The target is a Uma2 family endonuclease from Chloroflexota. The site is an extended loop and a neighbouring helix, where hydrophobic side chains lie among charged ones.

Target sequence: MTILVEPRIQIEPTRRRINVDEYYAMAEAGILGTDERVELIDGEIITMAPIGDEHRASVDTGNHFLSRFVGDKAIVSVQSHVRLDDHHHPEPDLMLLEWREDFYRYTPPGPEEVLLLIEVSDSSLSYDRNVKLPLYAQFNIPEVWIANISDRVVETYTHPVNGRYTAFRTYSPGEVVSPGAFDDVEIPVSRFIGAMSDKREDNRPASG

The starting design is a 70-residue minibinder with two helices: RRRRALERFAKYLRLDDQITAALLEALLRYASGGIKMSESAFEMLLRMFLEFVEYYEEQRAAYEEFLREQ

Here is the predicted structure of the unmutated complex.
Amino acid sequence: MTILVEPRIQIEPTRRRINVDEYYAMAEAGILGTDERVELIDGEIITMAPIGDEHRASVDTGNHFLSRFVGDKAIVSVQSHVRLDDHHHPEPDLMLLEWREDFYRYTPPGPEEVLLLIEVSDSSLSYDRNVKLPLYAQFNIPEVWIANISDRVVETYTHPVNGRYTAFRTYSPGEVVSPGAFDDVEIPVSRFIGAMSDKREDNRPASG
Amino acid sequence: RRRRALERFAKYLRLDDQITAALLEALLRYASGGIKMSESAFEMLLRMFLEFVEYYEEQRAAYEEFLREQ
């Protein structure tokens, strides 16, 4: 008989997870800060970076093209939360949601109502890819886009299996990107994330 | 690894301390009439505060034990 020397059990930290109801109680009490965008991920309050001009422009452009083409076939949700479960309450930049007559007034959208989810990423790219994207795959969100401002591409992720998207493609300026749910909706990538700025002189005063 | 475990302990102790302090401040301001909230929100925050205090003490004890085993 061989005596196995087990490594001592390493004491691992744990944490108390905050649920969605507690999140809203904290918001009601003014704890979450009115000046910050926050979301709940795996029971942790996450503060999101302030939105810059390019991020806002991409959100506005996406809203423009999606709304123009989907009409009453879907609801375009802008910087609003989706309730994935009791411990995950993210705030995507854009979503296409299944049509509902109440516009989700009485029951917030869950993962089953999401046709497309878009994150616009600049400073948050690593977090969006490594934390939020696997989370969306775990809840079977059928299609996620990361509008990657830094690299000037749109990354598309589809076919979630076991918490990972198995289909991946990038779209560059000069191409169009379409949601799988509405293949007649075409968003020019150059309009969505901006193209090279050789037409624009840098005449803006420096921000302070 | 031990470095990663230490970093995780430090992160969670810091987060638990920040959350506990924010909850206490909100509860004290409510008690003094400095803010208003619904009865259900107050009861939830009070329960959270008490649970976070207990959880913080457990994490602290685990951290101290981890350090003794170094």

Binder helix 1 lies along target loop residues I11 to R15. Helix 2 covers the target's I18, A25 and M26, which are flanked by R16, D21, E22 and E28. Every structure and every change in binding here comes from a computer prediction, with nothing measured. Mutations always name binder residues, and each variant is built on the running best, initially the starting design.

Q: In binder helix 2, E51 forms a salt bridge with target R16, and F52 rests against target R16 and I18. If I introduce E51->D + F52->L, does binding go down?

A: Yes, predicted binding drops. D51 keeps the salt bridge, but L52 no longer reaches target I18. The smaller side chain may leave that hydrophobic patch uncovered, though either mutation could contribute.

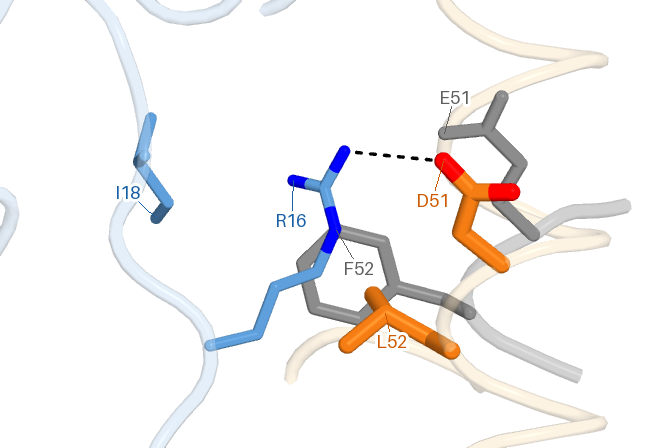
E51->D + F52->L beside target R16 and I18, with old side chains gray, new ones orange and target residues blue. Only one of the repeated predictions is pictured each time, with dashes for its possible hydrogen bonds; only those that persist from model to model count as bonds in the text.

Q: In helix 1, R8 pairs with target E12 and touches target P13, while A41 in helix 2 meets target A25 and E28. Does R8->G + A41->M make the binder stick better?

A: No, predicted binding is worse, and the binder cannot be placed reliably. Glycine removes a salt bridge and tends to loosen helices, while methionine may crowd a snug spot.

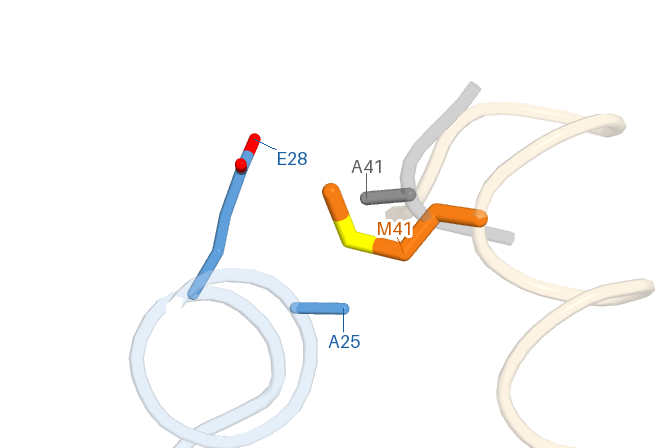
A41->M with target A25 and E28.

Q: On helix 2, M44 lies against target D21, E22 and A25, and Y55 against target R15 and R16. Would M44->H + Y55->D leave binding any different?

A: Yes, it is predicted to be weaker, with no dependable docking arrangement. Aspartate near arginines looks attractive, but it probably cannot replace the broad surface of a tyrosine ring. Histidine may also fit less well than flexible methionine.

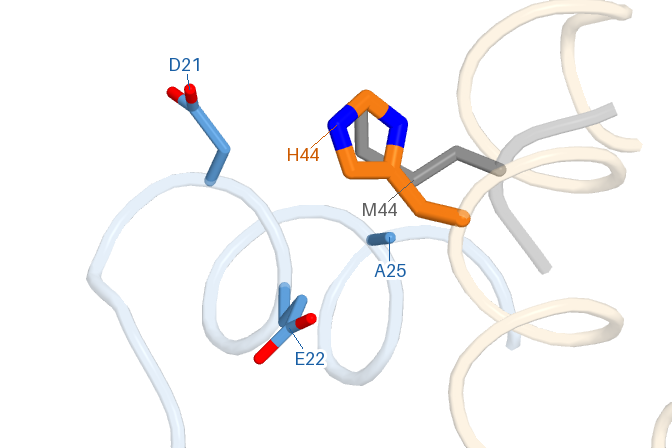
M44->H with target D21, E22 and A25.

Q: Y12 in helix 1 covers target P13, T14 and R15, and F52 covers target R16 and I18. Binder I19 and F66 only graze target I18 and I11, respectively. What's the verdict on Y12->L + I19->N + F52->W + F66->Y?

A: Unfavourable, with far weaker predicted binding. No trustworthy complex emerges. Reshaping two well-packed aromatic residues at once is a plausible cause.

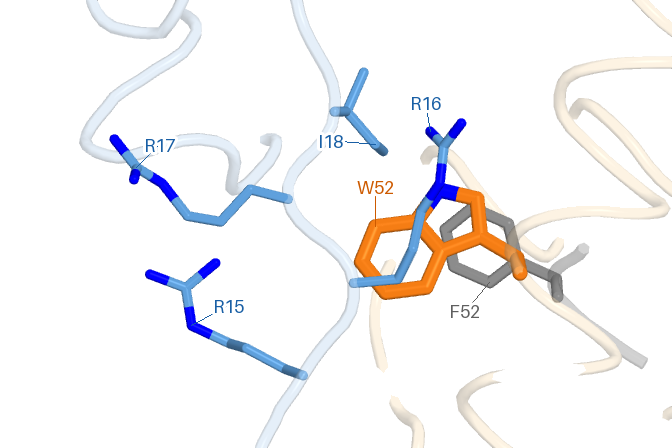
F52->W, overlaid on the earlier design's pose, with target R15 to I18.

Q: In helix 1, Y12 covers the target loop, A5 brushes target P13, and L23 brushes target M26 and I31. S38, in the binder's connecting loop, hydrogen-bonds to target E28. If I introduce A5->R + Y12->A + L23->T + S38->R, does binding fall?

A: Yes, the model has it falling. R38 gains a salt bridge with target E28, but neither R5 nor A12 holds a contact, and packing thins elsewhere. The new charge pair apparently cannot offset those losses.

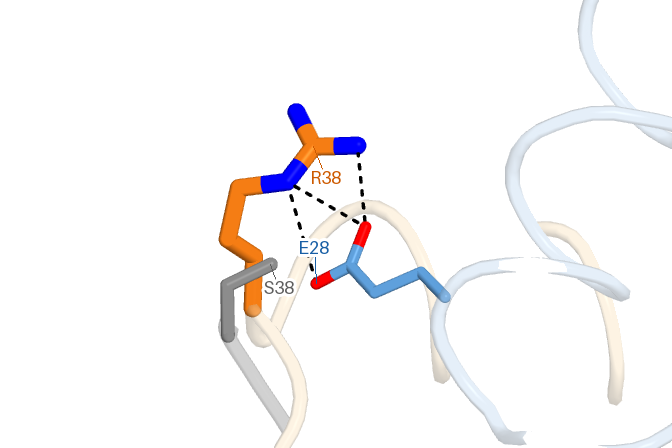
S38->R with target E28.

Q: K11 in helix 1 just reaches target E44, and F66 in helix 2 just reaches target I11. Does K11->R + F66->H help the binder stick?

A: Yes, predicted binding improves, and this becomes the running best. R11 only skims target R15, and H66 has no stable partner. An unfavourable approach between binder E51 and target E22 disappears, but so does some packing, so the contacts do not clearly explain the gain.

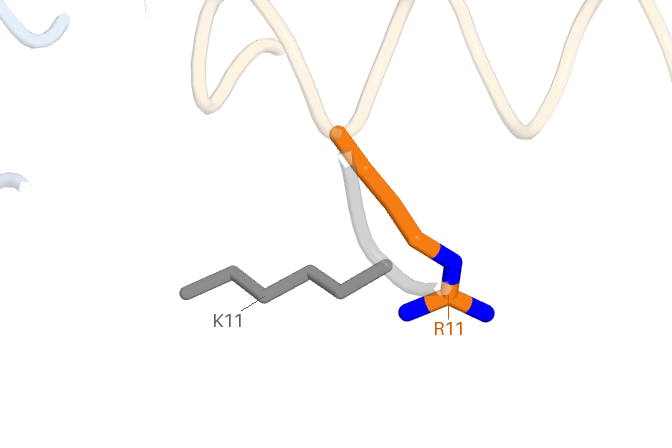
K11->R, with the old binder overlaid on the new pose and no target residue near enough to draw.

Q: Y12 now lies against target R16 and shares a backbone hydrogen bond with it. E57, R68 and E69 in helix 2 have no lasting target contacts. Would Y12->L + E57->P + R68->A + E69->Q bind any differently from the running best?

A: Yes, more weakly in the prediction. The binder shifts, and L12 loses hold of the target. Both the missing ring and a helix-disrupting proline are reasonable suspects.

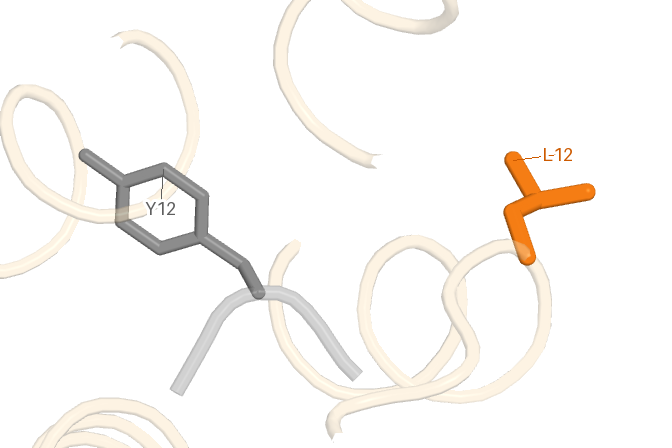
Y12->L, with the old binder overlaid on the new pose and no target residue within drawing range.

Q: L23 in helix 1 touches target I31, and L45 in helix 2 sits on target A25 and M26. What's the verdict on L23->V + L45->S?

A: Unfavourable: computed binding is far weaker, and the binder's position is uncertain. Shortening one leucine and making the other small and polar probably strips cover from the target's hydrophobic patch.

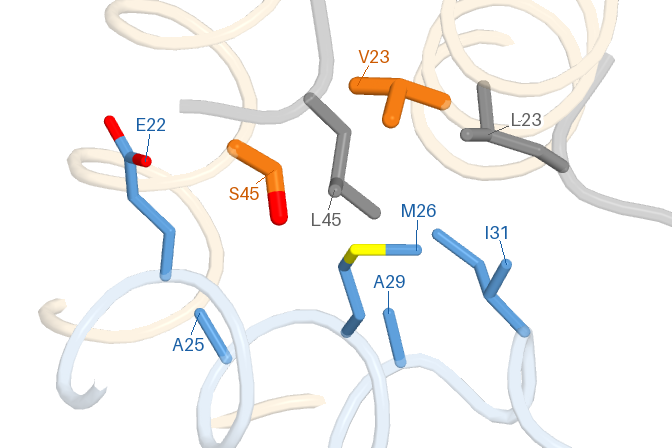
L23->V + L45->S with target A25, M26 and I31.

Q: M44 contacts target D21, E22 and A25, and L45 contacts target A25 and M26. If I introduce M44->F + L45->M, both still hydrophobic, does binding go down?

A: Yes, it is expected to drop. F44 loses target D21, and M45 trades target M26 for A29. The binder shifts, and its S38 loses the hydrogen bonds to target E28. Shape seems to matter here as well as hydrophobicity.

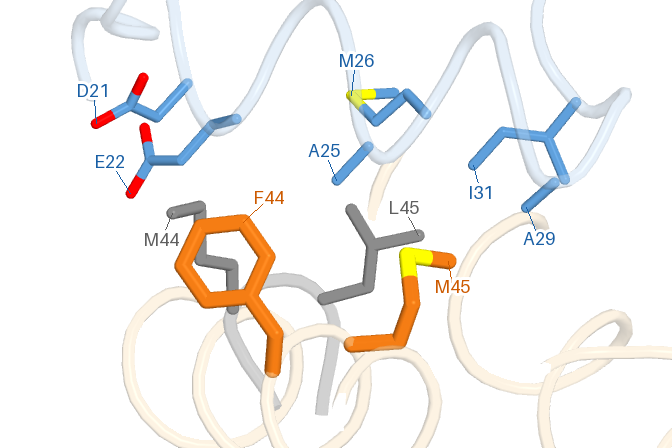
M44->F + L45->M with target D21, E22, A25, M26 and A29.

Q: Y12 holds target R16, and A41 faces target A25. Does Y12->D + A41->R give a better grip?

A: No, predicted binding is far worse. R41 forms a salt bridge with target E28, but D12 makes no steady contact, and the binder's loop loses contacts with target E28 and A29 as the pose shifts. Again, a charge pair seems a poor trade for the tyrosine.

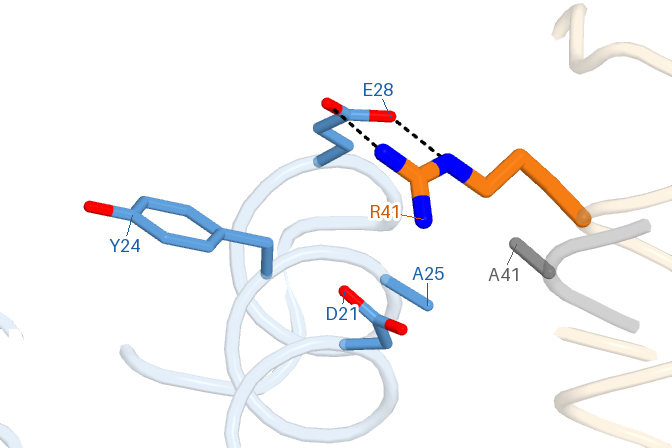
A41->R with target D21, Y24, A25 and E28.

Q: R14 in helix 1 pairs with target E44 while lying against the like-charged target R15, and L23 touches target I31. Would R14->I + L23->E change binding?

A: Yes, modelled binding is far weaker, and no reliable pose is found. Losing a salt bridge and putting a charge beside a hydrophobic residue could both hurt.

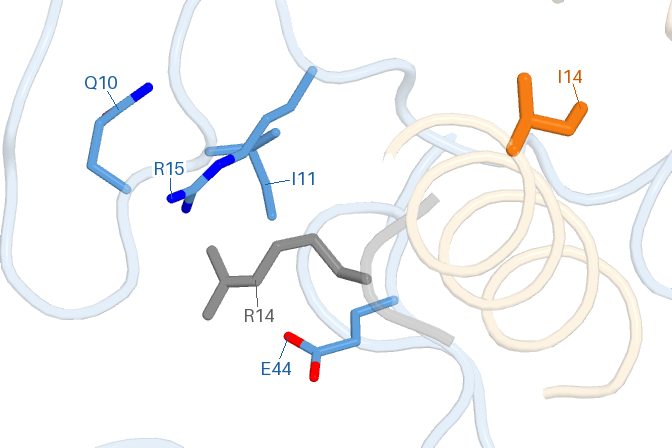
R14->I, overlaid on the earlier design's pose, with target Q10, I11, R15 and E44.

Q: A5 currently has no steady partner, and M37 in the binder's loop touches target A29. What's the verdict on A5->T + M37->V?

A: Favourable: predicted binding improves, and both mutations are carried forward. T5 meets target P13, and V37 meets target E28 and A29. Binder R8, F9 and I35 also gain contacts, suggesting that these compact, branched side chains help seat both ends of the interface.

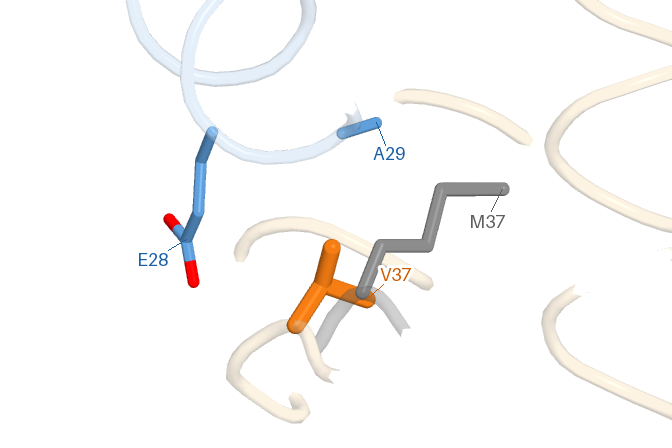
M37->V with target E28 and A29.

Q: Y12 is back on target P13 to R15, and M48 in helix 2 nestles among target I18, E22 and M26. E51 pairs with target R16, and F52 covers target R16 and I18. If I introduce Y12->K + M48->R + E51->T + F52->W, does binding go down?

A: Yes, it drops sharply in the prediction, leaving no credible pose. Arginine may be costly to bury against target I18 and M26, but the other mutations also alter established contacts.

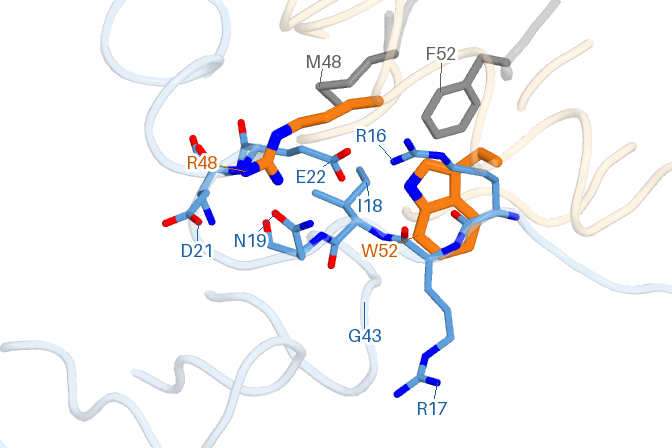
M48->R + F52->W, overlaid on the earlier design's pose, with target residues including R16, I18 and E22.

Q: Neither E7 in helix 1 nor F42 in helix 2 touches the target consistently. Does E7->Q + F42->E make the binder stick better?

A: No, predicted binding worsens. Neither new residue engages the target, yet the binder shifts and its R8 loses target E12 and P13. Perhaps F42 supports the binder's own fold in a way glutamate cannot.

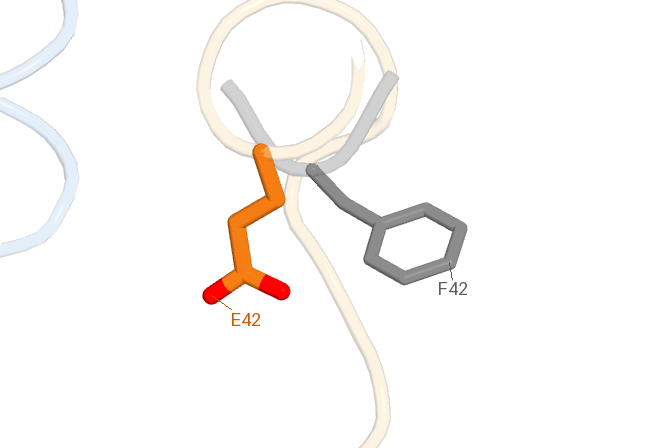
F42->E, with the old binder overlaid on the new pose and no target residue close enough to show.

Q: A41 touches target A25, while A10 in helix 1 and E65 and E69 near the end of helix 2 lack steady contacts. Would A10->E + A41->V + E65->L + E69->Q bind any differently from the running best?

A: Yes, more strongly by prediction, so these mutations are kept. V41 stays on target A25, and E10 remains free of the target. L65 rests against target I9, whose backbone hydrogen-bonds with binder Q69. This longer interface may outweigh the loss of binder S38's hydrogen bonds to target E28, though no single mutation can be credited.

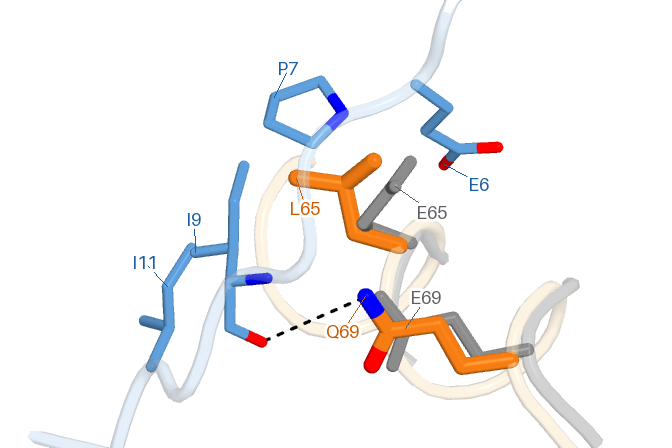
E65->L + E69->Q, with the old binder overlaid on the new pose, beside target E6, P7, I9 and I11.

The best design overall carries A5->T + A10->E + K11->R + M37->V + A41->V + E65->L + F66->H + E69->Q. It is predicted to bind far better than the start, with a confidently modelled interface.

Final sequence: RRRRTLERFERYLRLDDQITAALLEALLRYASGGIKVSESVFEMLLRMFLEFVEYYEEQRAAYELHLRQQ

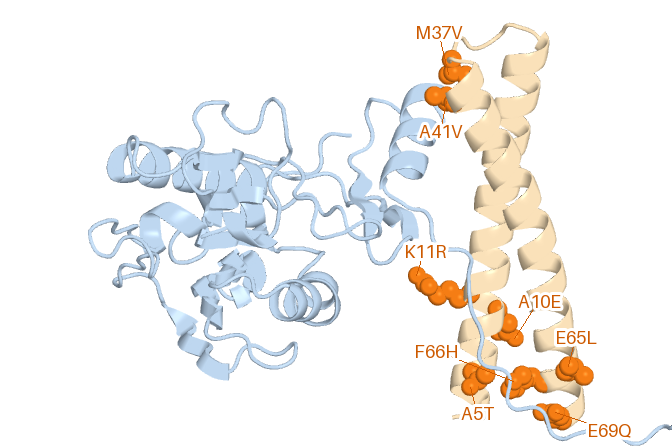
The final complex, with the target pale blue, the binder pale orange and side chains that differ from the start as orange spheres.

So what does this target want? Because the mutations come in groups, each preference is an inference. The predictions favour a hydrophobic centre, with binder M44, L45, M48 and F52 covering target I18, A25 and M26, and compact valines at binder positions 37 and 41. Along target P13 to R16, they favour the aromatic rings of binder Y12 and Y55.

At the rim, the favoured design pairs binder R8, R11, E51 and R68 with target E12, E44, R16 and E6, respectively. Binder L65 adds packing on target I9, while polar Q59, H66 and Q69 hydrogen-bond to the target's loop backbone.

The predictions argue against replacing binder Y12, resizing the central hydrophobic residues, or putting polar or charged side chains at binder positions 23, 42, 45 and 48. They also discourage glycine or proline within the helices, and new salt bridges that come at the cost of packing.